Researcher: The target is beta-hydroxyacyl-ACP dehydratase from Actinomycetes.

Target sequence: MSVQRIRALLPHRYPMLLVDRVVEAVPGERLVARKAVTVNEPCYADVADDTDPRYPASLLVESWGQSAALLAALGGERAGGFGDKVLLFGSMAGAEFHGDVHPGDVLEHHVSLSREAGDTLLFEGHTEVSGNRVFELERAVLALRPSEGVLGRPAGM

Starting binder sequence: SEDLAIRFSRLLPEYSDAFEFVPSGPKGADPDDIFFGAIPLETERRTVRTSRGRELTLTVQLFEFRANGRPWARHLYVQDEDGNFMFARLPV

Predicted complex (target, then binder):
């Protein structure tokens, strides 16, 4: 799945579109996506030249969460997006981070849909760099909410 | 501040109930590593009651990423008394 289709399924845009391609998808079950980390990331704009430019774990998790949203968007009843709802990243459990990520690394996100209960979606998975896990979690809770009632989502990124 | 309080109040039911599904126990994450390169702005401590009646004391922190002095992303970091945490992206 190319970035053109990713942009059709996700509302995120520069500088917050953090998925470059999908390399495997089994709708309703699992997805594998990729994001290249480069020296031209906006998170590095104000980092001093002598500082180790590690990729922030919060943006790693955002990238993983966008991959989970893609898996949800490919689900049968939600094929072609979420209608007038938005998917919020609510919480995570059992999150672990292993080692640092740097420019030149490619994040490979593995996402599984473990449960769907109404407007609540439960995911599990991990992220690898060169076959080594850099992030994993037991459970992420994402929730579909009406777009008018959401505080934490800007219109038109 | 007032803006953070308004935003947190709208998210509070979802965050409180989400903690009912999170196993207790610390997870190995350092906020300085999670938000590397971001600026910490505000910290608040709030006591809340979930829809199931559980009382939680939550630490809520605001982090902001900047590029060339201009903000481009904000995150709320929320932690309970047992060290379980979550974060959500906010508008800038």
């Amino acid at each position: 799945m190319s970035v053109q289709r990713i942009r059709a399924l996700l509302p995120h845009r520069y500088p917050m579109l953090l998925v470059d391609r999908v390399v495997e998808a089994v709708p309703g079950e699992r997805l594998v996506a990729r994001k290249a980390v480069t020296v031209n990331e906006p998170c590095y704009a104000d980092v001093a030249d002598d500082t180790d430019p590690r990729y922030p774990a919060s943006l790693l998790v955002e990238s993983w969460g966008q991959s989970a949203a893609l898996l949800a968007a490919l689900g049968g009843e939600r094929a072609g997006g979420f209608g007038d709802k938005v998917l919020l990243f609510g919480s995570m459990a059992g999150a672990e981070f292993h080692g640092d990520v740097h420019p030149g690394d490619v994040l490979e996100h593995h996402v599984s849909l473990s449960r769907e209960a109404g407007d609540t979606l439960l995911f599990e998975g991990h992220t690898e760099v060169s076959g080594n896990r850099v992030f994993e979690l037991e459970r992420a809770v994402l929730a579909l909410r009406p777009s008018e009632g959401v505080l934490g989502r800007p219109a038109g990124m | 501040s007032e803006d953070l309080a308004i935003r947190f109040s709208r998210l509070l039911p979802e965050y409180s109930d989400a903690f009912e599904f999170v196993p207790s126990g610390p997870k190995g994450a350092d906020p300085d590593d999670i938000f590397f390169g971001a600026i910490p702005l505000e910290t608040e401590r709030r006591t809340v009651r979930t829809s199931r009646g559980r009382e939680l004391t939550l630490t809520v922190q605001l982090f902001e990423f900047r590029a060339n002095g201009r903000p481009w992303a904000r995150h709320l970091y929320v932690q309970d008394e047992d060290g379980n945490f979550m974060f959500a992206r906010l508008p800038v």

Modeller: All structures and binding changes here come from a model's predictions of each variant's interface, not from measurements.

Researcher: What does H75Y do in the binder's fourth strand?

Modeller: Computed binding goes up sharply, and this mutant becomes the parent. His75 only grazes the target's Leu59, whereas tyrosine rests against the neighbouring Ser58. The larger ring may fill the space beside that helix better. The binder also shifts, bringing its Glu20 against target Leu88 and breaking its Glu14 salt bridge to target Arg145, so the effect may not be purely local.

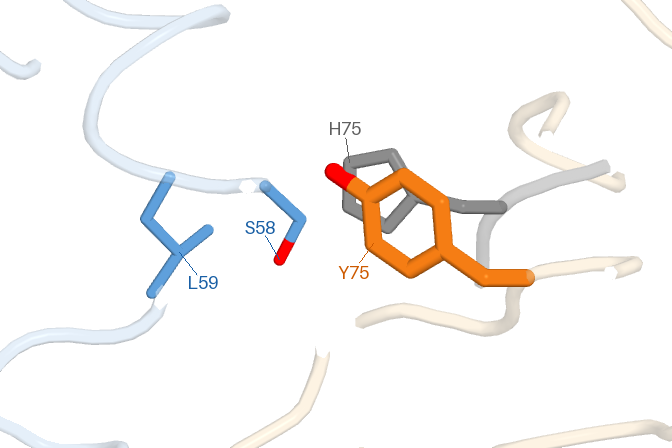
H75Y beside target Ser58 and Leu59, with the old side chain gray, the new one orange and target residues blue. Throughout, dashed lines are the polar contacts of just the one model drawn; some don't hold up in repeat predictions, and the text doesn't count them.

Researcher: What about S24L+E42A, in the first and second strands?

Modeller: Computed binding holds level, so the parent stays. Leucine cannot make the hydrogen bond that Ser24 offers to the backbone of target Met92, and binder position 42 has no lasting contact either way. In the shifted pose, binder Phe87 meets target Val61, which may offset the loss.

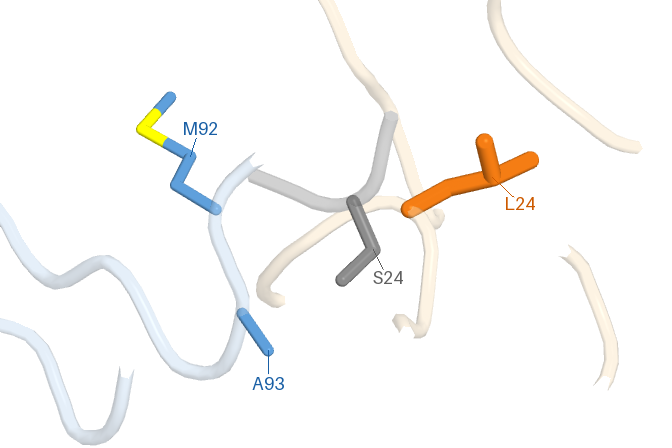
S24L near target Met92 and Ala93.

Researcher: And a smaller ring in the fourth strand, W72F?

Modeller: It is computed to be neutral and is not kept. Like tryptophan, phenylalanine lies against the target's Pro15, Met16, Pro42 and Cys43, though it no longer reaches Leu59. A single ring seems enough for this largely nonpolar patch.

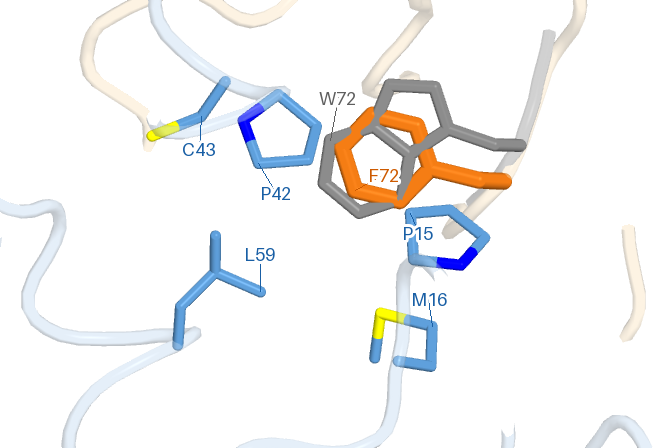
W72F among target Pro15, Met16, Pro42, Cys43 and Leu59.

Researcher: How does M86F fare in the fifth strand?

Modeller: By the model, this mutant is about as likely to bind as the parent, which stays. Neither side chain holds a steady contact with the target. The pose moves and binder Tyr75 gains a hydrogen bond to target Glu62, without a net benefit.

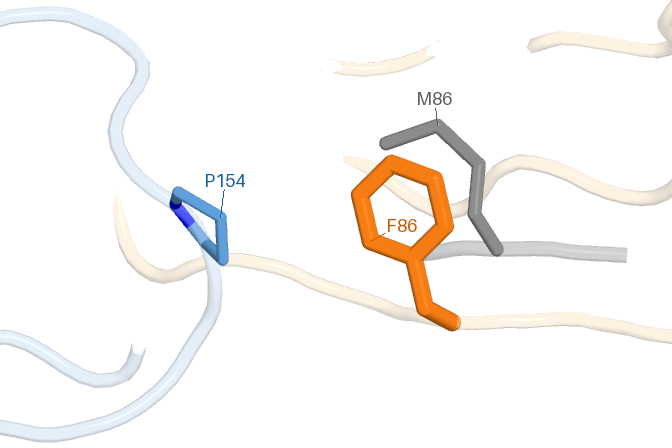
M86F with target Pro154.

Researcher: What happens with D33Y, in the second helix?

Modeller: Computed binding drops steeply, and the mutation is discarded. The binder's Asp33 forms a salt bridge with target Arg54 and a backbone hydrogen bond with target Ala57. Losing the negative charge is a plausible cause, but the model cannot place the mutant reliably, so the tyrosine's contacts are unknown.

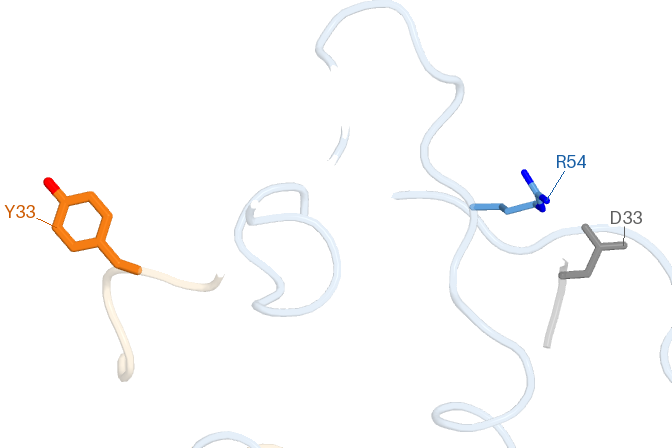
D33Y beside target Arg54, with the mutant laid onto the parent's pose.

Researcher: And R89Y, in the fifth strand?

Modeller: That is computed to be unfavorable, so arginine stays. Binder Arg89 touches the target's Met16, forms a salt bridge with Glu62 and donates a hydrogen bond to the Val150 backbone. Tyrosine keeps only the Met16 contact. Polar contacts gained elsewhere as the binder shifts apparently cannot replace those of the long, positive side chain.

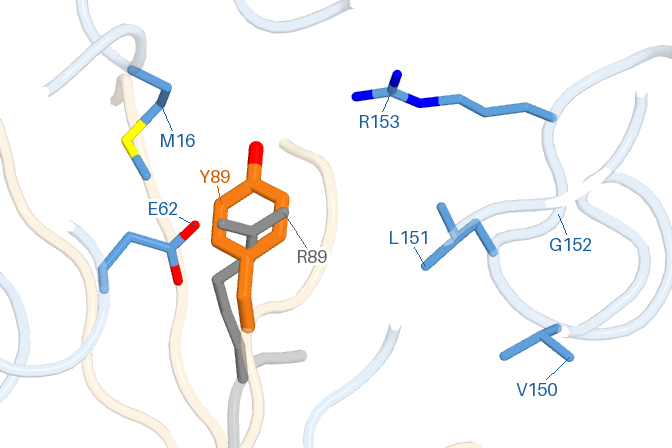
R89Y with target Met16, Glu62 and the stretch from Val150 to Arg153.

Researcher: What comes of S24W+F35S, in the first strand and second helix?

Modeller: The mutant is far less likely to bind, by the model, and is dropped. In the parent, Ser24 bonds to the backbone of target Met92 and Phe35 leans on target Ser58. Tryptophan may crowd the first site, or serine may leave a gap at the second. With no trustworthy pose and both changed together, the cause stays open.

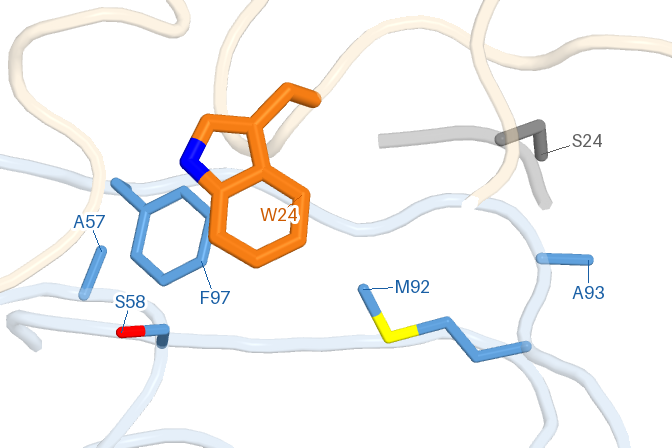
S24W laid onto the parent's pose, near target Ala57, Ser58, Met92, Ala93 and Phe97.

Researcher: Suppose the fourth strand takes W72F+Y75F.

Modeller: Computed binding is essentially unchanged, and the parent stands. Binder Phe72 again covers the nonpolar patch short of target Leu59, while Phe75 touches both target Ser58 and Leu59. Since W72F alone is neutral, this suggests that the six-membered ring at position 75 matters more than its hydroxyl.

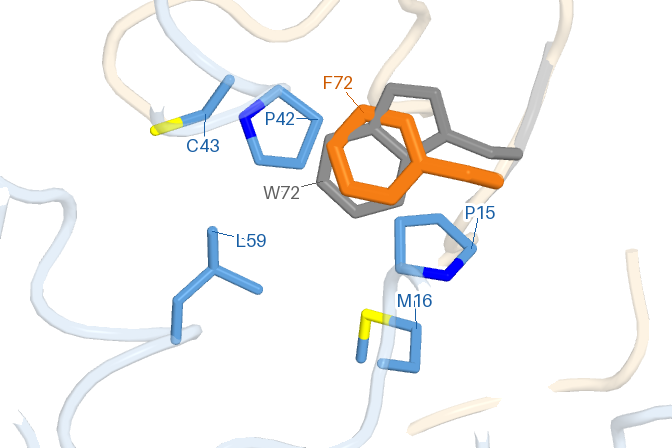
W72F in the double mutant, with target Pro15, Met16, Pro42, Cys43 and Leu59.

Researcher: What does F19E do, in the loop before the first strand?

Modeller: It makes little difference to computed binding and is not adopted. The binder's Phe19 rests on target Val150, while glutamate sits near the like charge of target Glu62. That exchange would normally be costly. The pose shifts, but the contacts do not explain the tolerance.

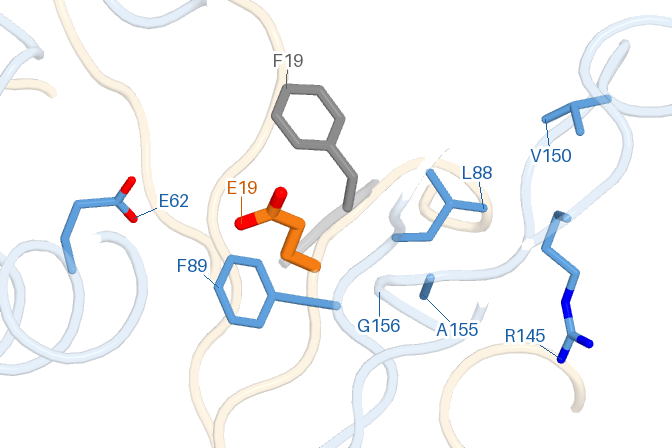
F19E with target residues including Glu62, Leu88, Phe89, Arg145 and Val150.

Researcher: And the charge reversal next door, E20K?

Modeller: The computed effect is neutral, so glutamate remains. Binder Glu20 lies against target Leu88 but close to the negative Glu62. Lysine removes that repulsion, yet only brushes the target from Leu88 to Ser91. Better electrostatics and poorer packing may cancel.

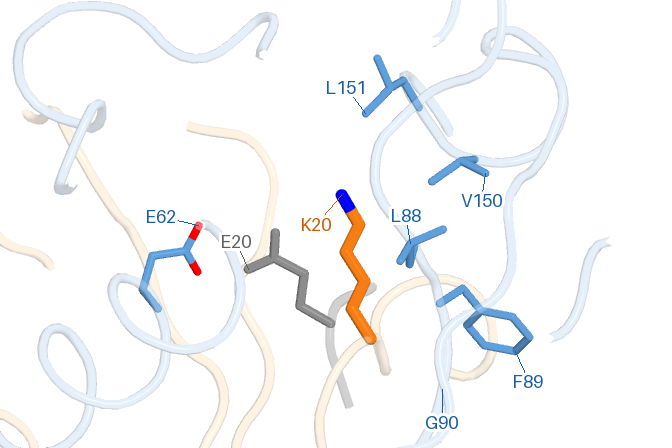
E20K near target Glu62, Leu88, Phe89, Gly90, Val150 and Leu151.

Researcher: How about F87K, in the fifth strand?

Modeller: Computed binding goes down a long way, and the parent is retained. Phe87 sits against target Ser58, whereas lysine reaches the target's Val61 and forms a salt bridge with Glu62. The binder moves, pulling its Tyr75 off target Ser58 and its Phe36 off target Pro56. A new salt bridge seems poor compensation for disturbed aromatic packing, perhaps because stripping water from a charge is costly.

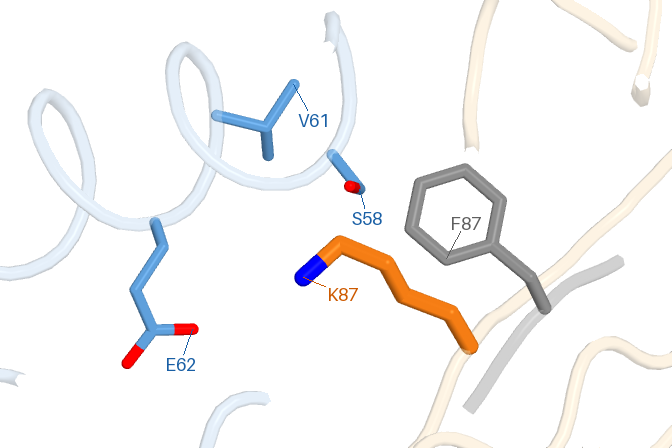
F87K beside target Ser58, Val61 and Glu62.

Researcher: What does F21Y+P23F do in the first strand?

Modeller: The pair is computed to be favorable, and this mutant becomes the parent. Phe21 only skims the target strand from Phe89 to Ser91, while tyrosine's hydroxyl can hydrogen-bond to target Glu62. Pro23 touches target Ser91, while phenylalanine settles into a hydrophobic pocket of Val61, Met92, Ala95, Phe97 and Phe135. Binder Val22 and Ser24 also gain backbone hydrogen bonds with target Gly90 and Met92, pairing the strands. Removing proline may ease that pairing, though neither mutation can be credited alone.

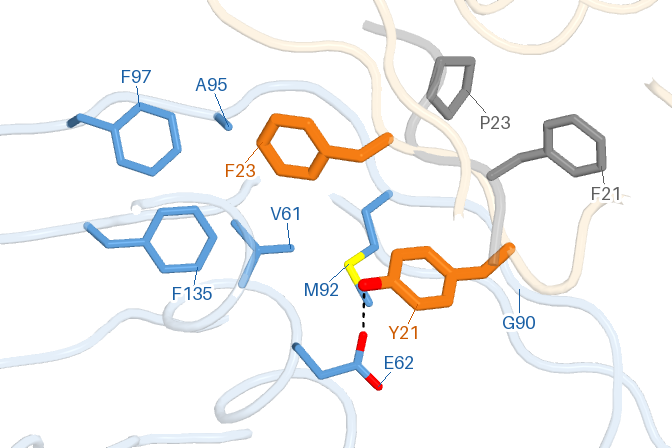
F21Y+P23F with target Val61, Glu62, Gly90, Met92, Ala95, Phe97 and Phe135.

Researcher: And R7A, in the first helix?

Modeller: By the model, the mutant is more likely to bind, so R7A is carried forward. Neither arginine nor alanine has a stable contact with the target. Elsewhere, binder Ser24 gains packing against target Ala93, and binder Asp33 against target Arg54. The effect looks indirect, and the contacts do not show how it arises.

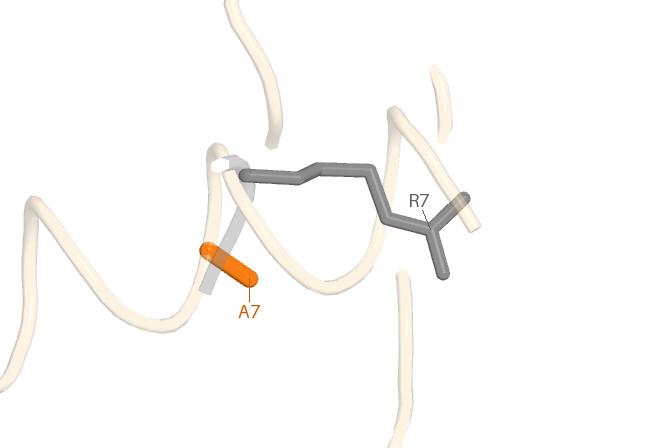
R7A with the old binder laid onto the new pose and no target residue near enough to draw.

Researcher: What about F36N+A73Y, in the loop after the second helix and in the fourth strand?

Modeller: Computed binding goes down, and neither is kept. Binder Phe36 nestles among the target's Tyr44, Val47, Thr51, Pro53, Arg54 and Pro56; asparagine instead bonds to the backbones of Asp52 and Arg54. Binder Ala73 hardly reaches target Met16, whereas tyrosine contacts Leu59 and hydrogen-bonds to Glu62 and the Met16 backbone. Binder Arg89 meanwhile loses touch with Met16. The lost ring at 36 may outweigh the new bonds, but the added bulk at 73 could also be responsible.

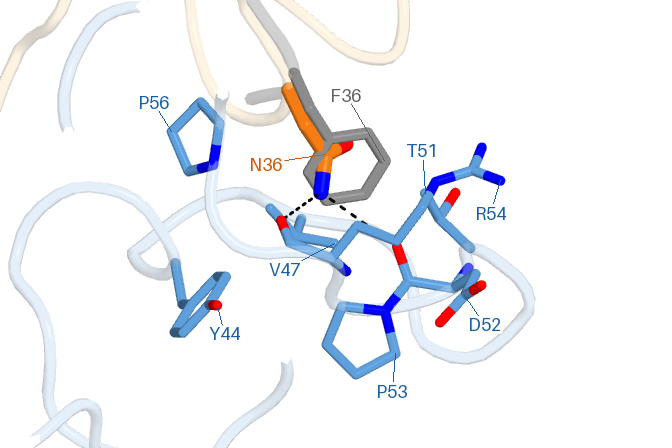
F36N among target Tyr44, Val47, Thr51, Asp52, Pro53, Arg54 and Pro56.

Researcher: How does F23D fare in the first strand?

Modeller: It is computed to be strongly unfavorable, so phenylalanine stays. Of the target pocket that Phe23 fills, aspartate touches only Met92, and binder Tyr21 loses its hydrogen bond to target Glu62. A short, charged side chain probably suits this oily site poorly.

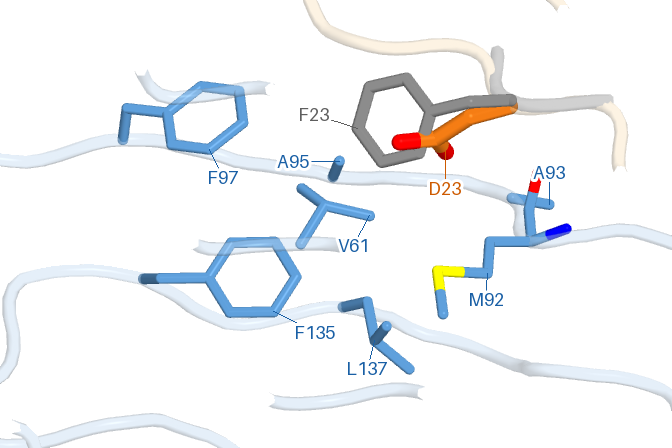
F23D with target Val61, Met92, Ala93, Ala95, Phe97, Phe135 and Leu137.

Researcher: And Y21K+Y75L, in the first and fourth strands?

Modeller: The model makes this mutant much less likely to bind, and it is set aside. Binder Tyr21 bonds to the target's Glu62 and lies against Phe89 and Met92; lysine scarcely meets Glu62 despite its opposite charge. Leucine at 75 only grazes target Ser58, where tyrosine sits snugly. The pose shifts, and binder Phe23 loses target Phe135. Both rings may help seat the binder, but their shares cannot be separated.

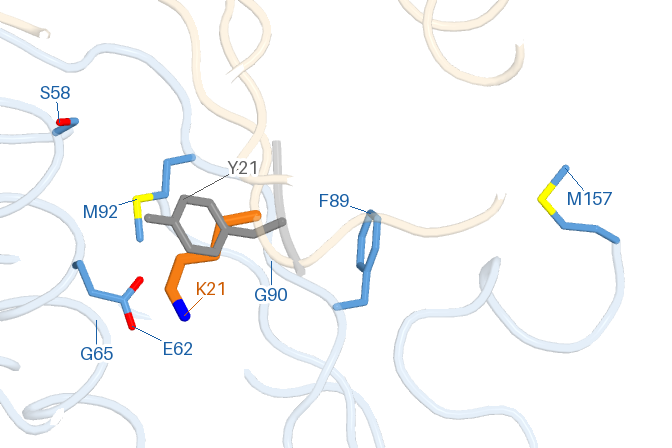
Y21K near target Ser58, Glu62, Gly65, Phe89, Gly90, Met92 and Met157.

Researcher: Which design comes out best overall?

Modeller: The one carrying R7A+F21Y+P23F+H75Y. Its computed binding is far above the start's, and its interface is predicted with confidence.

Final sequence: SEDLAIAFSRLLPEYSDAFEYVFSGPKGADPDDIFFGAIPLETERRTVRTSRGRELTLTVQLFEFRANGRPWARYLYVQDEDGNFMFARLPV

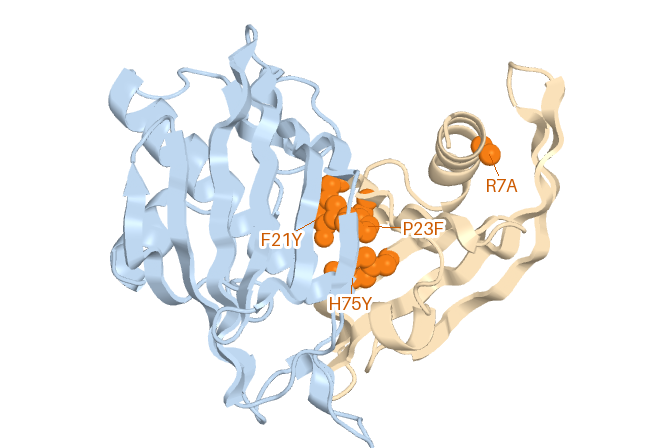
The final complex, with the target pale blue, the binder pale orange and side chains that differ from the start as orange spheres.

Researcher: So what does this target want from a binder?

Modeller: The predictions favor aromatic packing supported by well-placed polar contacts. The binder's first strand pairs with the target's Gly90 and Met92, presenting a hydrophobic ring at 23 to the pocket around target Phe97 and a tyrosine at 21 to target Glu62. Binder rings at 35, 75 and 87 gather around target Ser58, and Phe36 covers the patch from target Tyr44 to Pro56. At 72, either tryptophan or phenylalanine serves against target Pro15 and Met16. The favored charges are an acid at 33 for target Arg54 and arginine at 89 for target Glu62. Away from the interface, alanine is preferred to arginine at 7.

The predictions argue against replacing the rings at 23 or 87 with a charge, or the salt-bridging residues at 33 or 89 with tyrosine. Removing rings at 21, 35, 36 or 75 also looks risky, though that evidence comes from double mutants. A new hydrogen bond or salt bridge need not raise computed binding when it comes at the cost of packing.